# Side-chain changes in a minibinder against a bacterial G/U mismatch-specific DNA glycosylase

The binder covered a surface of the bacterial G/U mismatch-specific DNA glycosylase made of short helical stretches and neighboring loops. This surface mixed hydrophobic side chains with charged groups and exposed backbone. The binder, 84 residues long, met it mainly through helix 4, with additional contacts from helix 3 and its C-terminal tail.

Target sequence: MARSKTKSKPASKNPTSKAKPKPDPVPPADGSAWRPNKKQLEAARKKKVPDLLAPNLTVLFCGINPGLYSAAVGHHFAGPGNLLWPTLLASGFTPRLFNAFDANELLAMGFGITNFVPRTTASADELDHDELHAGARAVSRKVRKWRPKWVAFLGLHAYRIAFERRKAIVGLQPETIGTTKIWLLPNPSGLNAFHQPAILNQMFSEFRQALPEQLPSFELVDPSASQVGELGRE

Starting binder sequence: MVENLTKEEFIEILKKRIPELDLKMLEGFTEEELRNYVKIYLFLKEEAKKDGFPDDITPAQKSELIEHIDTLHSYKVHKGLVKQ

Modelled complex:
């Protein structure tokens, strides 16, 4: 059977429209299965994912940069090729399997998320060394501001380039950022996740053992309950 | 076919296909680990072919494979199993 070109694009329509661009839809807040389509994934290159930050976190996890899937849904580590969440469960960081939409509960446990570079790409190899160097400076500013007890960098190659530490290996680093200690971990995505989950789990478990056995819990600020500044007369 | 190669033959294949690799890093791996990396390379090559890249693994796949190799080496150094 011959291949056919089944699609012809409609002629132009409305290039002169003055309608305001509508904001992109947000994913369901409950983490229900919303799947970006191919067009939404490509459009996600123009998006960034907000950091998950609070003062005095136990751990600030720092990835390399957002992938298309994460940027499209607006949540870190959302892509199907990233195994951060099962790794955190297996290593004892979380009490159950989280997903990218559990950000408020993750933050309540004292865990934040940021990246070296805010620019969204299909693959981290699209980033150049100058972006990673600037990323190291930007992350250092965030760490000094928010003062987590630990920052855990996820990706050996990115860390080595960003901080110019070409021989850095996994584990506790000799340097600090202010009072914040540094732990270097492998990137829990791609081949690391698929082909060596045992090593990934072991390295994350070792980091977990460097933390207090009982982790603090933080009470999150509920946006729907933010009437504290509106004092009425009683 | 890959089951019949020596450690040195596996290292040669990996270095030829991924010339960016540090040979000292590979010499710290076991024959089984090296065999697994050759198998992973071949798997990635087949996936690249399905995606319209018939000649070799893509740049993104190469970066991921190098990161995986680097992770195993870093783990071995961290545990005192090999020297950096």
């Amino acid at each position: 059977m011959a291949r056919s070109k089944t699609k012809s694009k409609p002629a132009s329509k409305n290039p002169t429209s003055k309608a305001k661009p509508k904001p992109d839809p947000v994913p369901p807040a409950d983490g229900s299965a919303w799947r970006p389509n191919k067009k939404q994934l490509e459009a996600a290159r123009k998006k960034k994912v907000p950091d998950l930050l609070a003062p005095n976190l136990t751990v600030l996890f720092c990835g390399i940069n957002p992938g298309l899937y994460s940027a499209a849904v607006g949540h870190h580590f959302a892509g199907p090729g990233n195994l951060l969440w099962p790794t955190l469960l297996a290593s004892g960081f979380t009490p159950r399997l989280f997903n990218a939409f559990d950000a408020n509960e993750l933050l309540a446990m004292g865990f934040g998320i940021t990246n070296f570079v805010p620019r969204t790409t299909a693959s981290a190899d699209e980033l150049d060394h100058d972006e990673l160097h600037a990323g190291a400076r930007a992350v250092s500013r965030k760490v000094r501001k928010w003062r987590p007890k630990w920052v855990a960098f996820l990706g050996l190659h990115a860390y080595r380039i960003a901080f110019e530490r070409r021989k850095a290996i996994v584990g506790l680093q000799p340097e600090t950022i202010g009072t914040t200690k540094i732990w270097l971990l492998p990137n829990p995505s791609g081949l690391n996740a698929f082909h060596q989950p045992a090593i990934l789990n072991q390295m994350f478990s070792e980091f977990r053992q460097a933390l207090p056995e009982q982790l603090p819990s933080f009470e999150l600020v509920d946006p729907s309950a933010s009437q504290v500044g509106e004092l009425g007369r009683e | 076919m890959v089951e019949n190669l020596t450690k040195e033959e596996f290292i040669e294949i990996l270095k030829k296909r991924i010339p960016e690799l540090d040979l000292k890093m590979l010499e710290g791996f076991t024959e089984e680990e090296l065999r697994n990396y050759v198998k992973i390379y071949l798997f990635l090559k087949e996936e690249a072919k399905k995606d319209g890249f018939p000649d070799d693994i893509t740049p993104a796949q190469k970066s991921e494979l190098i990161e995986h190799i680097d992770t195993l080496h870093s783990y071995k150094v961290h545990k005192g199993l090999v020297k950096q």

All structures and binding effects described here were computed and would need experimental confirmation. Each round was built on, and compared with, the best design up to that point, called the current lead.

## Along binder helix 4

Round 1 introduced E67S, and predicted binding went down. The binder's Glu67 had hydrogen-bonded to the backbone of target Leu156, whereas serine only grazed target Asn192. New hydrogen bonds from other binder residues to Leu191 and Gln196 did not compensate, which suggested that position 67 needed the reach or charge of an acidic side chain.

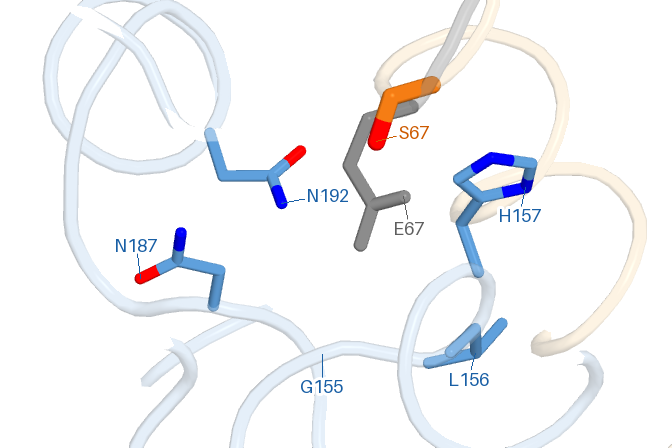
E67S near target Leu156, His157 and Asn192, with the old side chain in gray, the new one in orange and target residues in blue. Dashes in these pictures mark polar contacts in a single prediction; only those that persist from model to model count as bonds in the text.

Round 2 tested V77S. Relative to the current lead, predicted affinity was greatly lowered. Serine still lay against target Ile169, as valine had, and the backbone of binder Ala60 gained a hydrogen bond to target Asp125. A small hydroxyl-bearing side chain was probably a poor substitute for valine's methyl groups against a hydrophobic isoleucine.

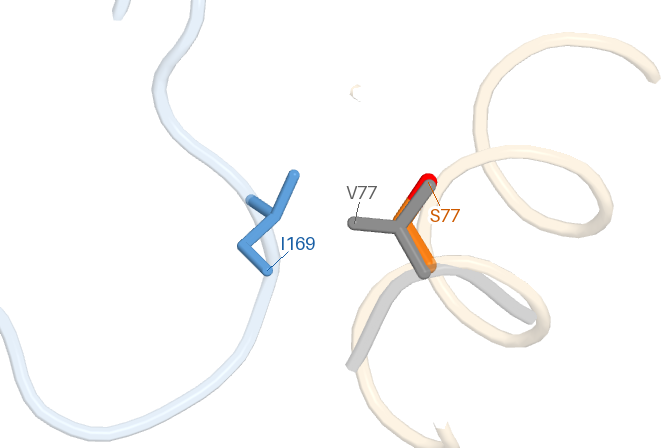
V77S beside target Ile169.

Round 3 combined S74F and K79N, and the effect on modelled binding was strongly negative. The binder could no longer be placed reliably on the target. Its Ser74 had rested against target Ile169 and hydrogen-bonded to the Val170 backbone, while Lys79 had formed a salt bridge with target Glu206. A phenyl ring may have crowded the serine's site, but this round could not separate the two changes.

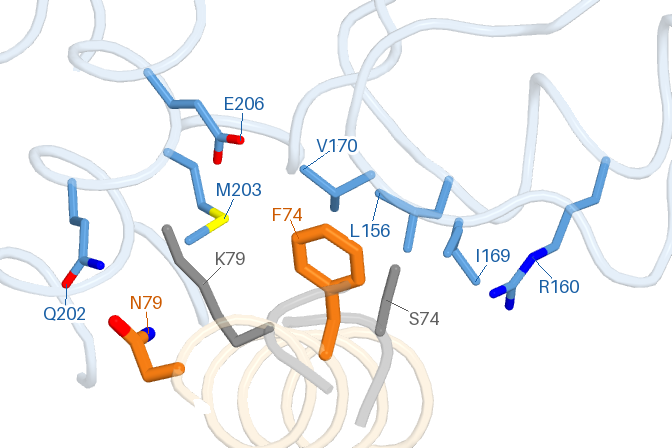
S74F and K79N with target Ile169, Val170 and Glu206.

## The surface near target Leu191

In round 4, the E64Y and E67Q substitutions sharply reduced predicted affinity, and no dependable binding arrangement emerged. The pair removed the negative charges of binder Glu64, which had lain against target Leu191, and Glu67, which had bonded to the Leu156 backbone. Their individual contributions were unresolved.

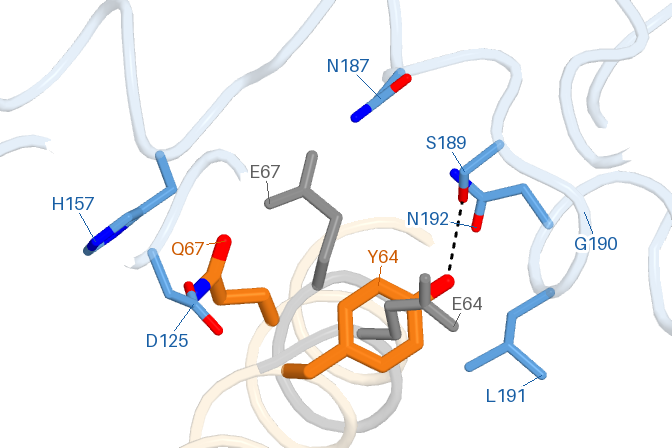
E64Y and E67Q near target His157, Leu191 and Asn192.

With E64Y alone, in round 5, predicted binding fell steeply, so this change could account for much of the preceding result. Tyrosine kept the contact with target Leu191, but binder His68 lost its backbone hydrogen bond to Gln196, and binder Tyr75 lost contact with Ile199. The bulky ring may have shifted the helix.

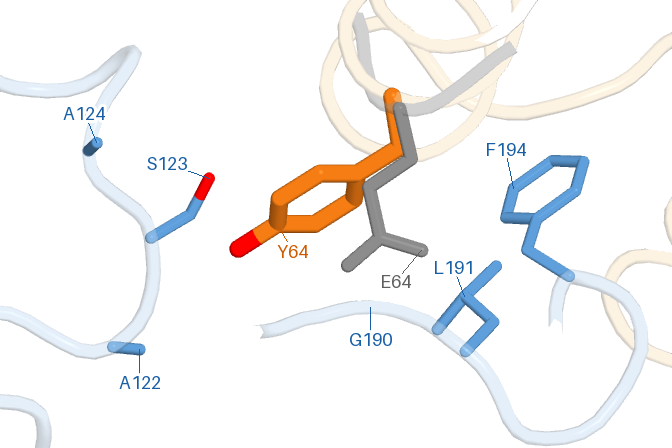
E64Y with target Gly190, Leu191 and Phe194.

Round 6 examined E64N, which lowered computed affinity relative to the current lead. Asparagine touched target Leu191 just as glutamate had, so the contacts did not explain the decline. Both replacements at this position had removed a negative charge, one possible common cause.

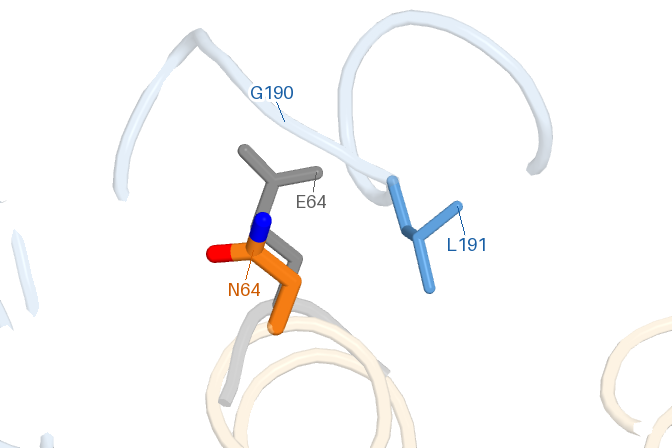
E64N beside target Gly190 and Leu191.

## The binder's C-terminal region

The effect of K79M on predicted binding, in round 7, was roughly neutral. Methionine gave up the salt bridge to target Glu206 and only brushed Gln202 and Met203, while binder Thr71 lost its contact with Met203. The salt bridge therefore seemed dispensable, which cast more suspicion on S74F in round 3. The current lead kept Lys79.

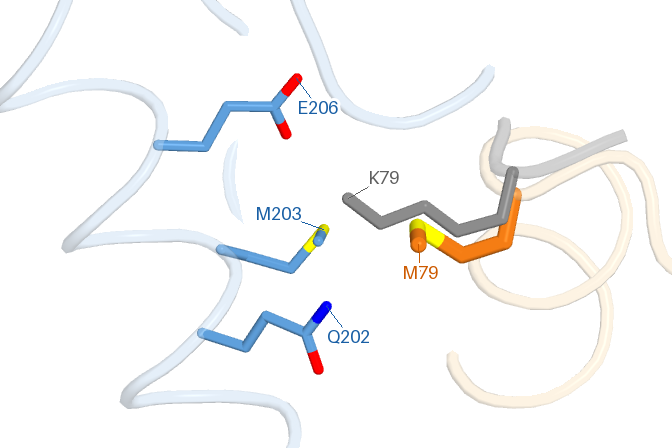
K79M with target Gln202, Met203 and Glu206.

In round 8, the H78F substitution was about neutral with respect to predicted affinity. Binder His78 had hydrogen-bonded to target Glu206 and the Val170 backbone. Phenylalanine could make neither bond, but it lay against Val170, Gly171, Trp183 and Glu206. Broader packing may have offset the lost polar contacts, and the change was not retained.

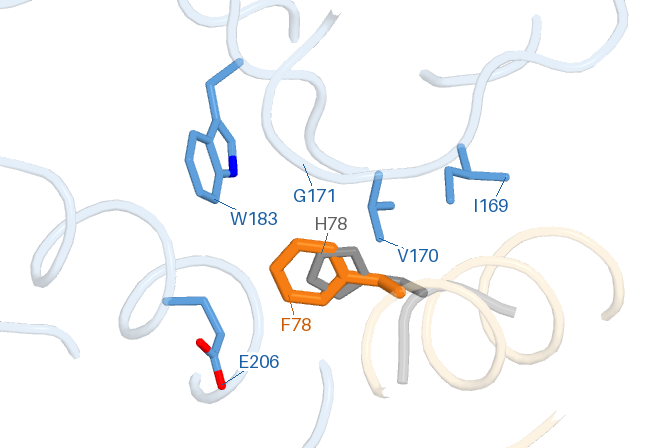
H78F among target Val170, Gly171, Trp183 and Glu206.

Round 9 paired S74T with Q84W, and modelled binding weakened. Threonine preserved the hydrogen bond to the target's Val170 backbone and added packing against Leu156 and Val170. Tryptophan stayed against target Lys167 but lacked the hydrogen bond that Gln84 had made to its backbone. Either that loss or crowding by threonine's extra methyl group could have been responsible.

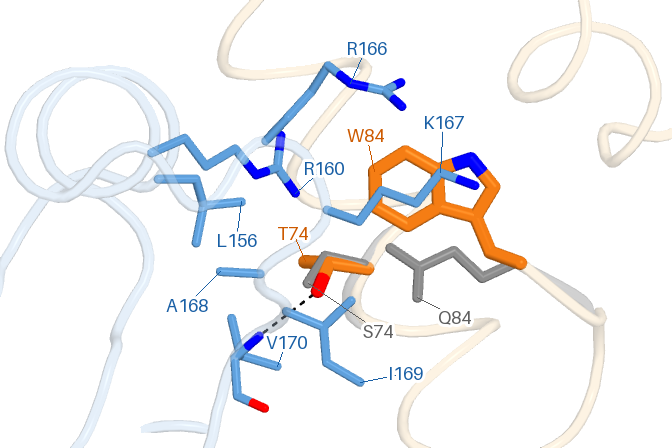
S74T and Q84W with target Leu156, Lys167, Ile169 and Val170.

## Binder helix 3 and the start of helix 4

Round 10 tested I40H. Relative to the current lead, predicted affinity was neither appreciably raised nor lowered. The binder's Ile40 had touched target Leu191 and His195, whereas histidine touched Phe194 and His195. This helix 3 position appeared able to trade one neighbor for another, and isoleucine remained in place.

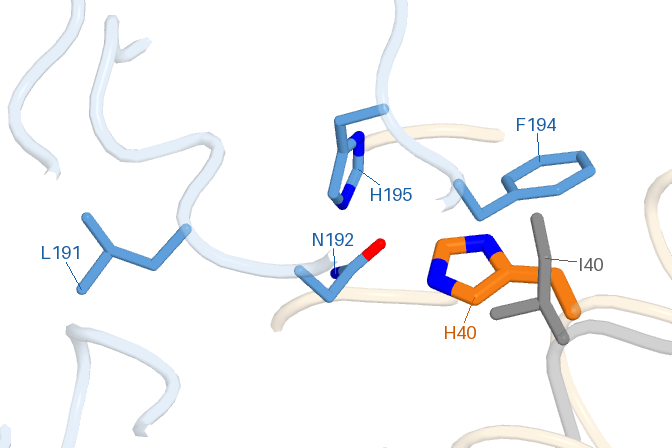
I40H near target Leu191, Phe194 and His195.

In round 11, the effect of E64A on computed binding was negative. Alanine was too short to make more than slight contact with target Leu191, and a new contact between binder Phe43 and target Phe194 did not make up for it. Lost packing could not be the whole explanation at this position, since asparagine and tyrosine had kept that contact and also fared poorly.

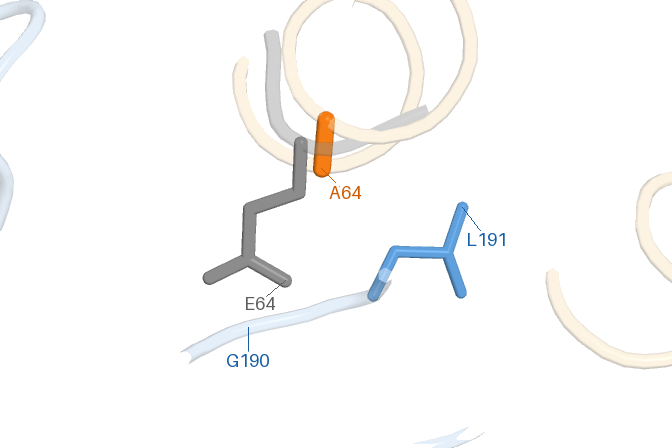
E64A beside target Gly190 and Leu191.

## Around target His157, Arg160 and Ile169

The D70E substitution in round 12 enhanced predicted affinity. The binder's Asp70 had formed a salt bridge with target Arg160. Glutamate, longer by one methylene group, kept that bridge and also hydrogen-bonded to target His157, which plausibly explained the gain. Elsewhere, binder Glu64 gained a hydrogen bond to the Leu191 backbone, while the Lys79 salt bridge was lost. This design became the current lead.

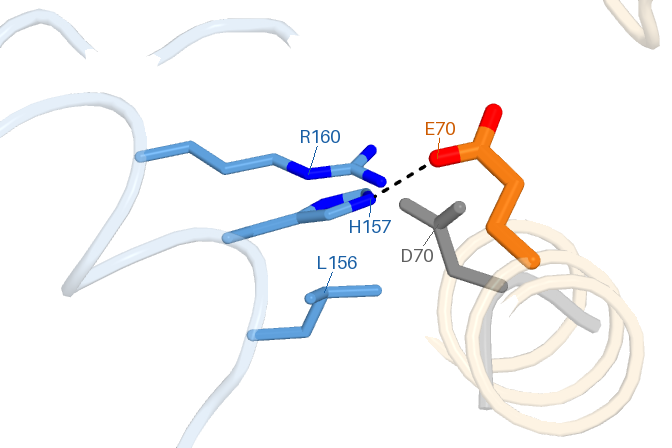
D70E with target Leu156, His157 and Arg160.

With E67D in round 13, predicted binding went up. In the current lead, binder Glu67 lay against target His157 and hydrogen-bonded to its backbone. Aspartate preserved both interactions and added a hydrogen bond to target Asn192, and the Lys79 salt bridge returned. Unlike serine in round 1, it shortened the side chain while keeping a carboxylate, apparently well placed to link two parts of the target. E67D was carried forward alongside D70E.

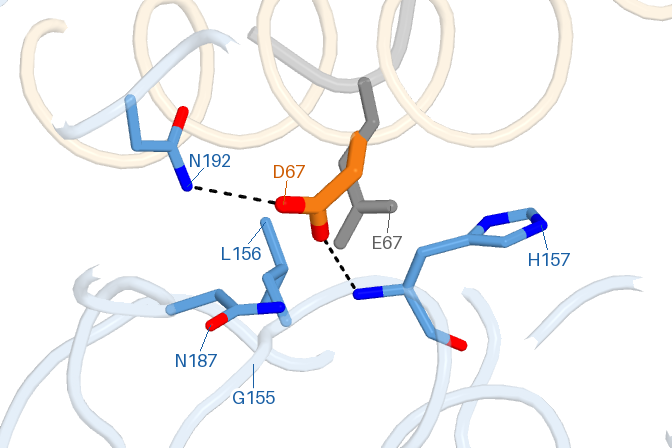
E67D among target Leu156, His157, Asn187 and Asn192.

Round 14 examined S74M. Relative to the current lead, modelled affinity was greatly lowered, and the binder's position on the target became uncertain. Binder Ser74 had nestled against target Ile169 and Val170, hydrogen-bonding to the latter's backbone. Methionine added length and removed the hydroxyl. Together with the rounds containing phenylalanine and threonine, this suggested a site with little spare room.

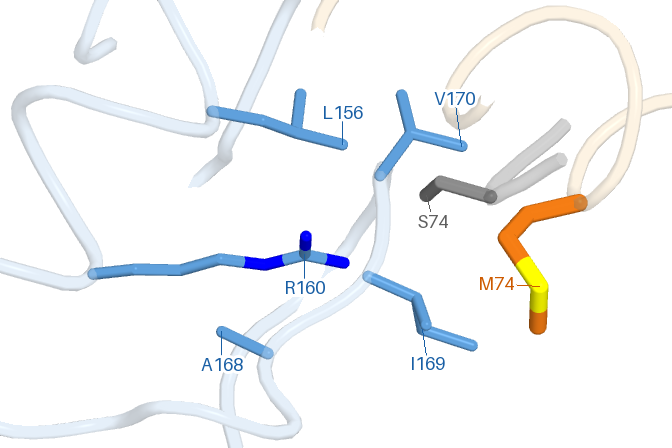
S74M near target Leu156, Ile169 and Val170.

## Target Leu191, its helix and the neighboring surface

In round 15, the effect of L44W on predicted binding was essentially neutral. Binder Leu44 had made only marginal contact with target Leu191 in the current lead, and tryptophan met it more fully. The extra hydrophobic surface from helix 3 brought no evident benefit, so leucine was kept.

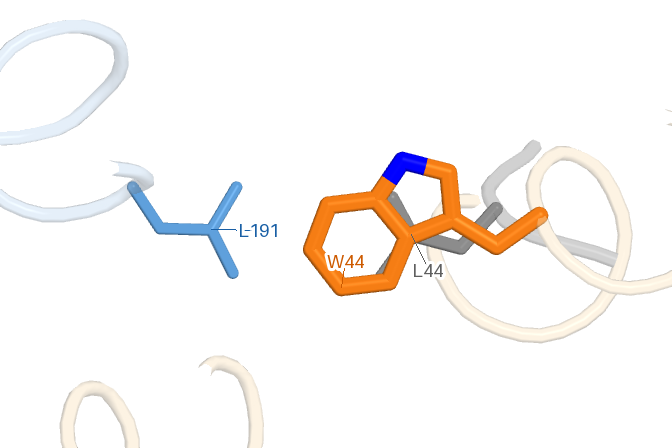
L44W beside target Leu191.

In round 16, the E64L substitution reduced predicted affinity. Leucine might have seemed a natural partner for target Leu191, and it did maintain glutamate's contact. Yet aromatic, amide, small and aliphatic replacements had now all underperformed. The glutamate's charge may have mattered, although no salt bridge to the target was seen that would explain why.

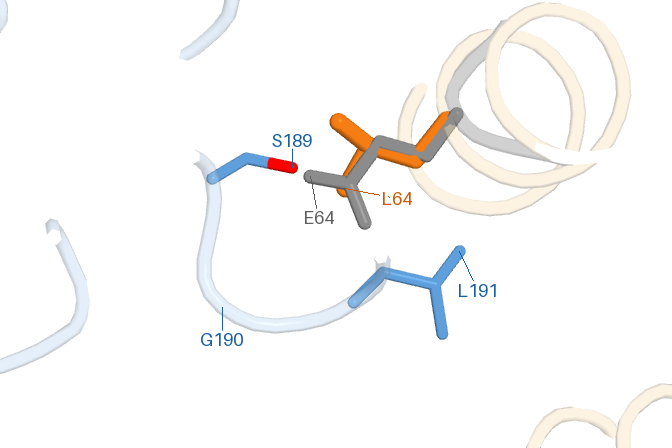
E64L with target Ser189, Gly190 and Leu191.

Round 17 combined L65F and H68Y, and computed binding went up. Phenylalanine lay against target Leu191, as leucine had. Tyrosine kept histidine's contacts with target Leu191, Asn192 and Gln196, extended to His195 and hydrogen-bonded to Gln196. Binder Thr71 and Leu72 also gained packing against Asn192 and Gln196, respectively. Larger rings may have filled this partly polar surface better, though neither change was tested alone. Both entered the current lead.

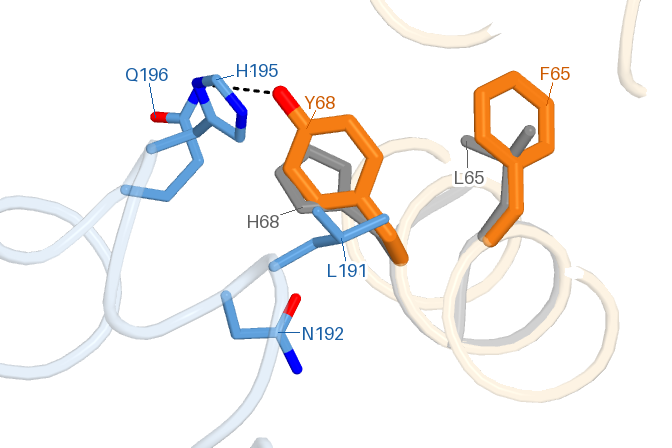
L65F and H68Y with target Leu191, Asn192, His195 and Gln196.

Round 18 paired I40H with S74G. Relative to the current lead, predicted affinity was lowered. Histidine retained isoleucine's contact with target His195, while glycine lost serine's hydrogen bond to the Val170 backbone and scarcely reached Leu156, Ile169 or Val170. Binder Tyr68 also lost its bond to Gln196. Because I40H had been neutral in an earlier background, S74G was the likelier cause, perhaps also because glycine tends to destabilize helices. Neither change was kept.

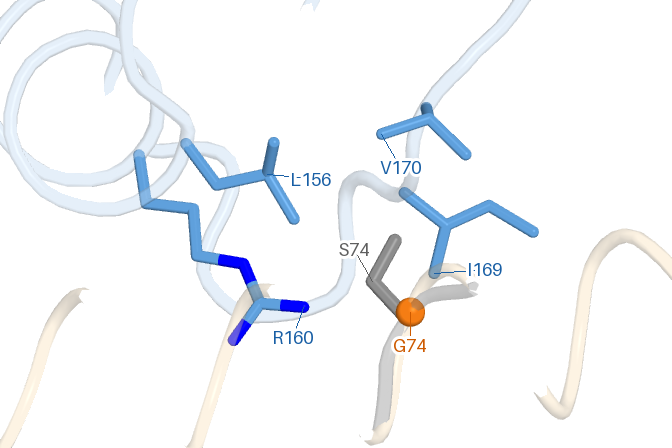
S74G near target Leu156, Ile169 and Val170.

## What the predictions favor at this surface

The best design was the one from round 17, carrying L65F, E67D, H68Y and D70E. It was predicted to bind far better than the starting design, with a confidently modelled interface.

Final binder sequence: MVENLTKEEFIEILKKRIPELDLKMLEGFTEEELRNYVKIYLFLKEEAKKDGFPDDITPAQKSEFIDYIETLHSYKVHKGLVKQ

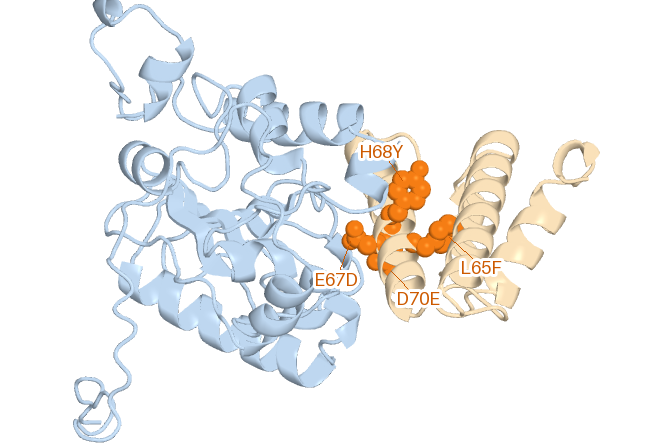
The final complex, with the target in pale blue, the binder in pale orange and the side chains that differ from the start as orange spheres.

The predictions favored an interface carried by binder helix 4, with acidic side chains of the appropriate length: aspartate at 67 for target Asn192 and the Leu156–His157 backbone, and glutamate at 70 for His157 and Arg160. Phe65 and Tyr68 were favored as a pair over the surface from target Leu191 to Gln196. Glutamate at 64 outperformed every replacement tried, for reasons that remained unclear.

Beside target Ile169 and Val170, the predictions favored a small hydrogen-bonding serine at binder position 74 and a hydrophobic valine at 77. Binder Thr71 and Tyr75 contacted the target in both the starting and final designs but were never varied. Positions 40, 44, 78 and 79 each tolerated a substitution without predicted gain. The changes to avoid, by these predictions, were bulk at 74 and probably glycine there too, serine at 67 or 77, and loss of the glutamate at 64, especially to tyrosine.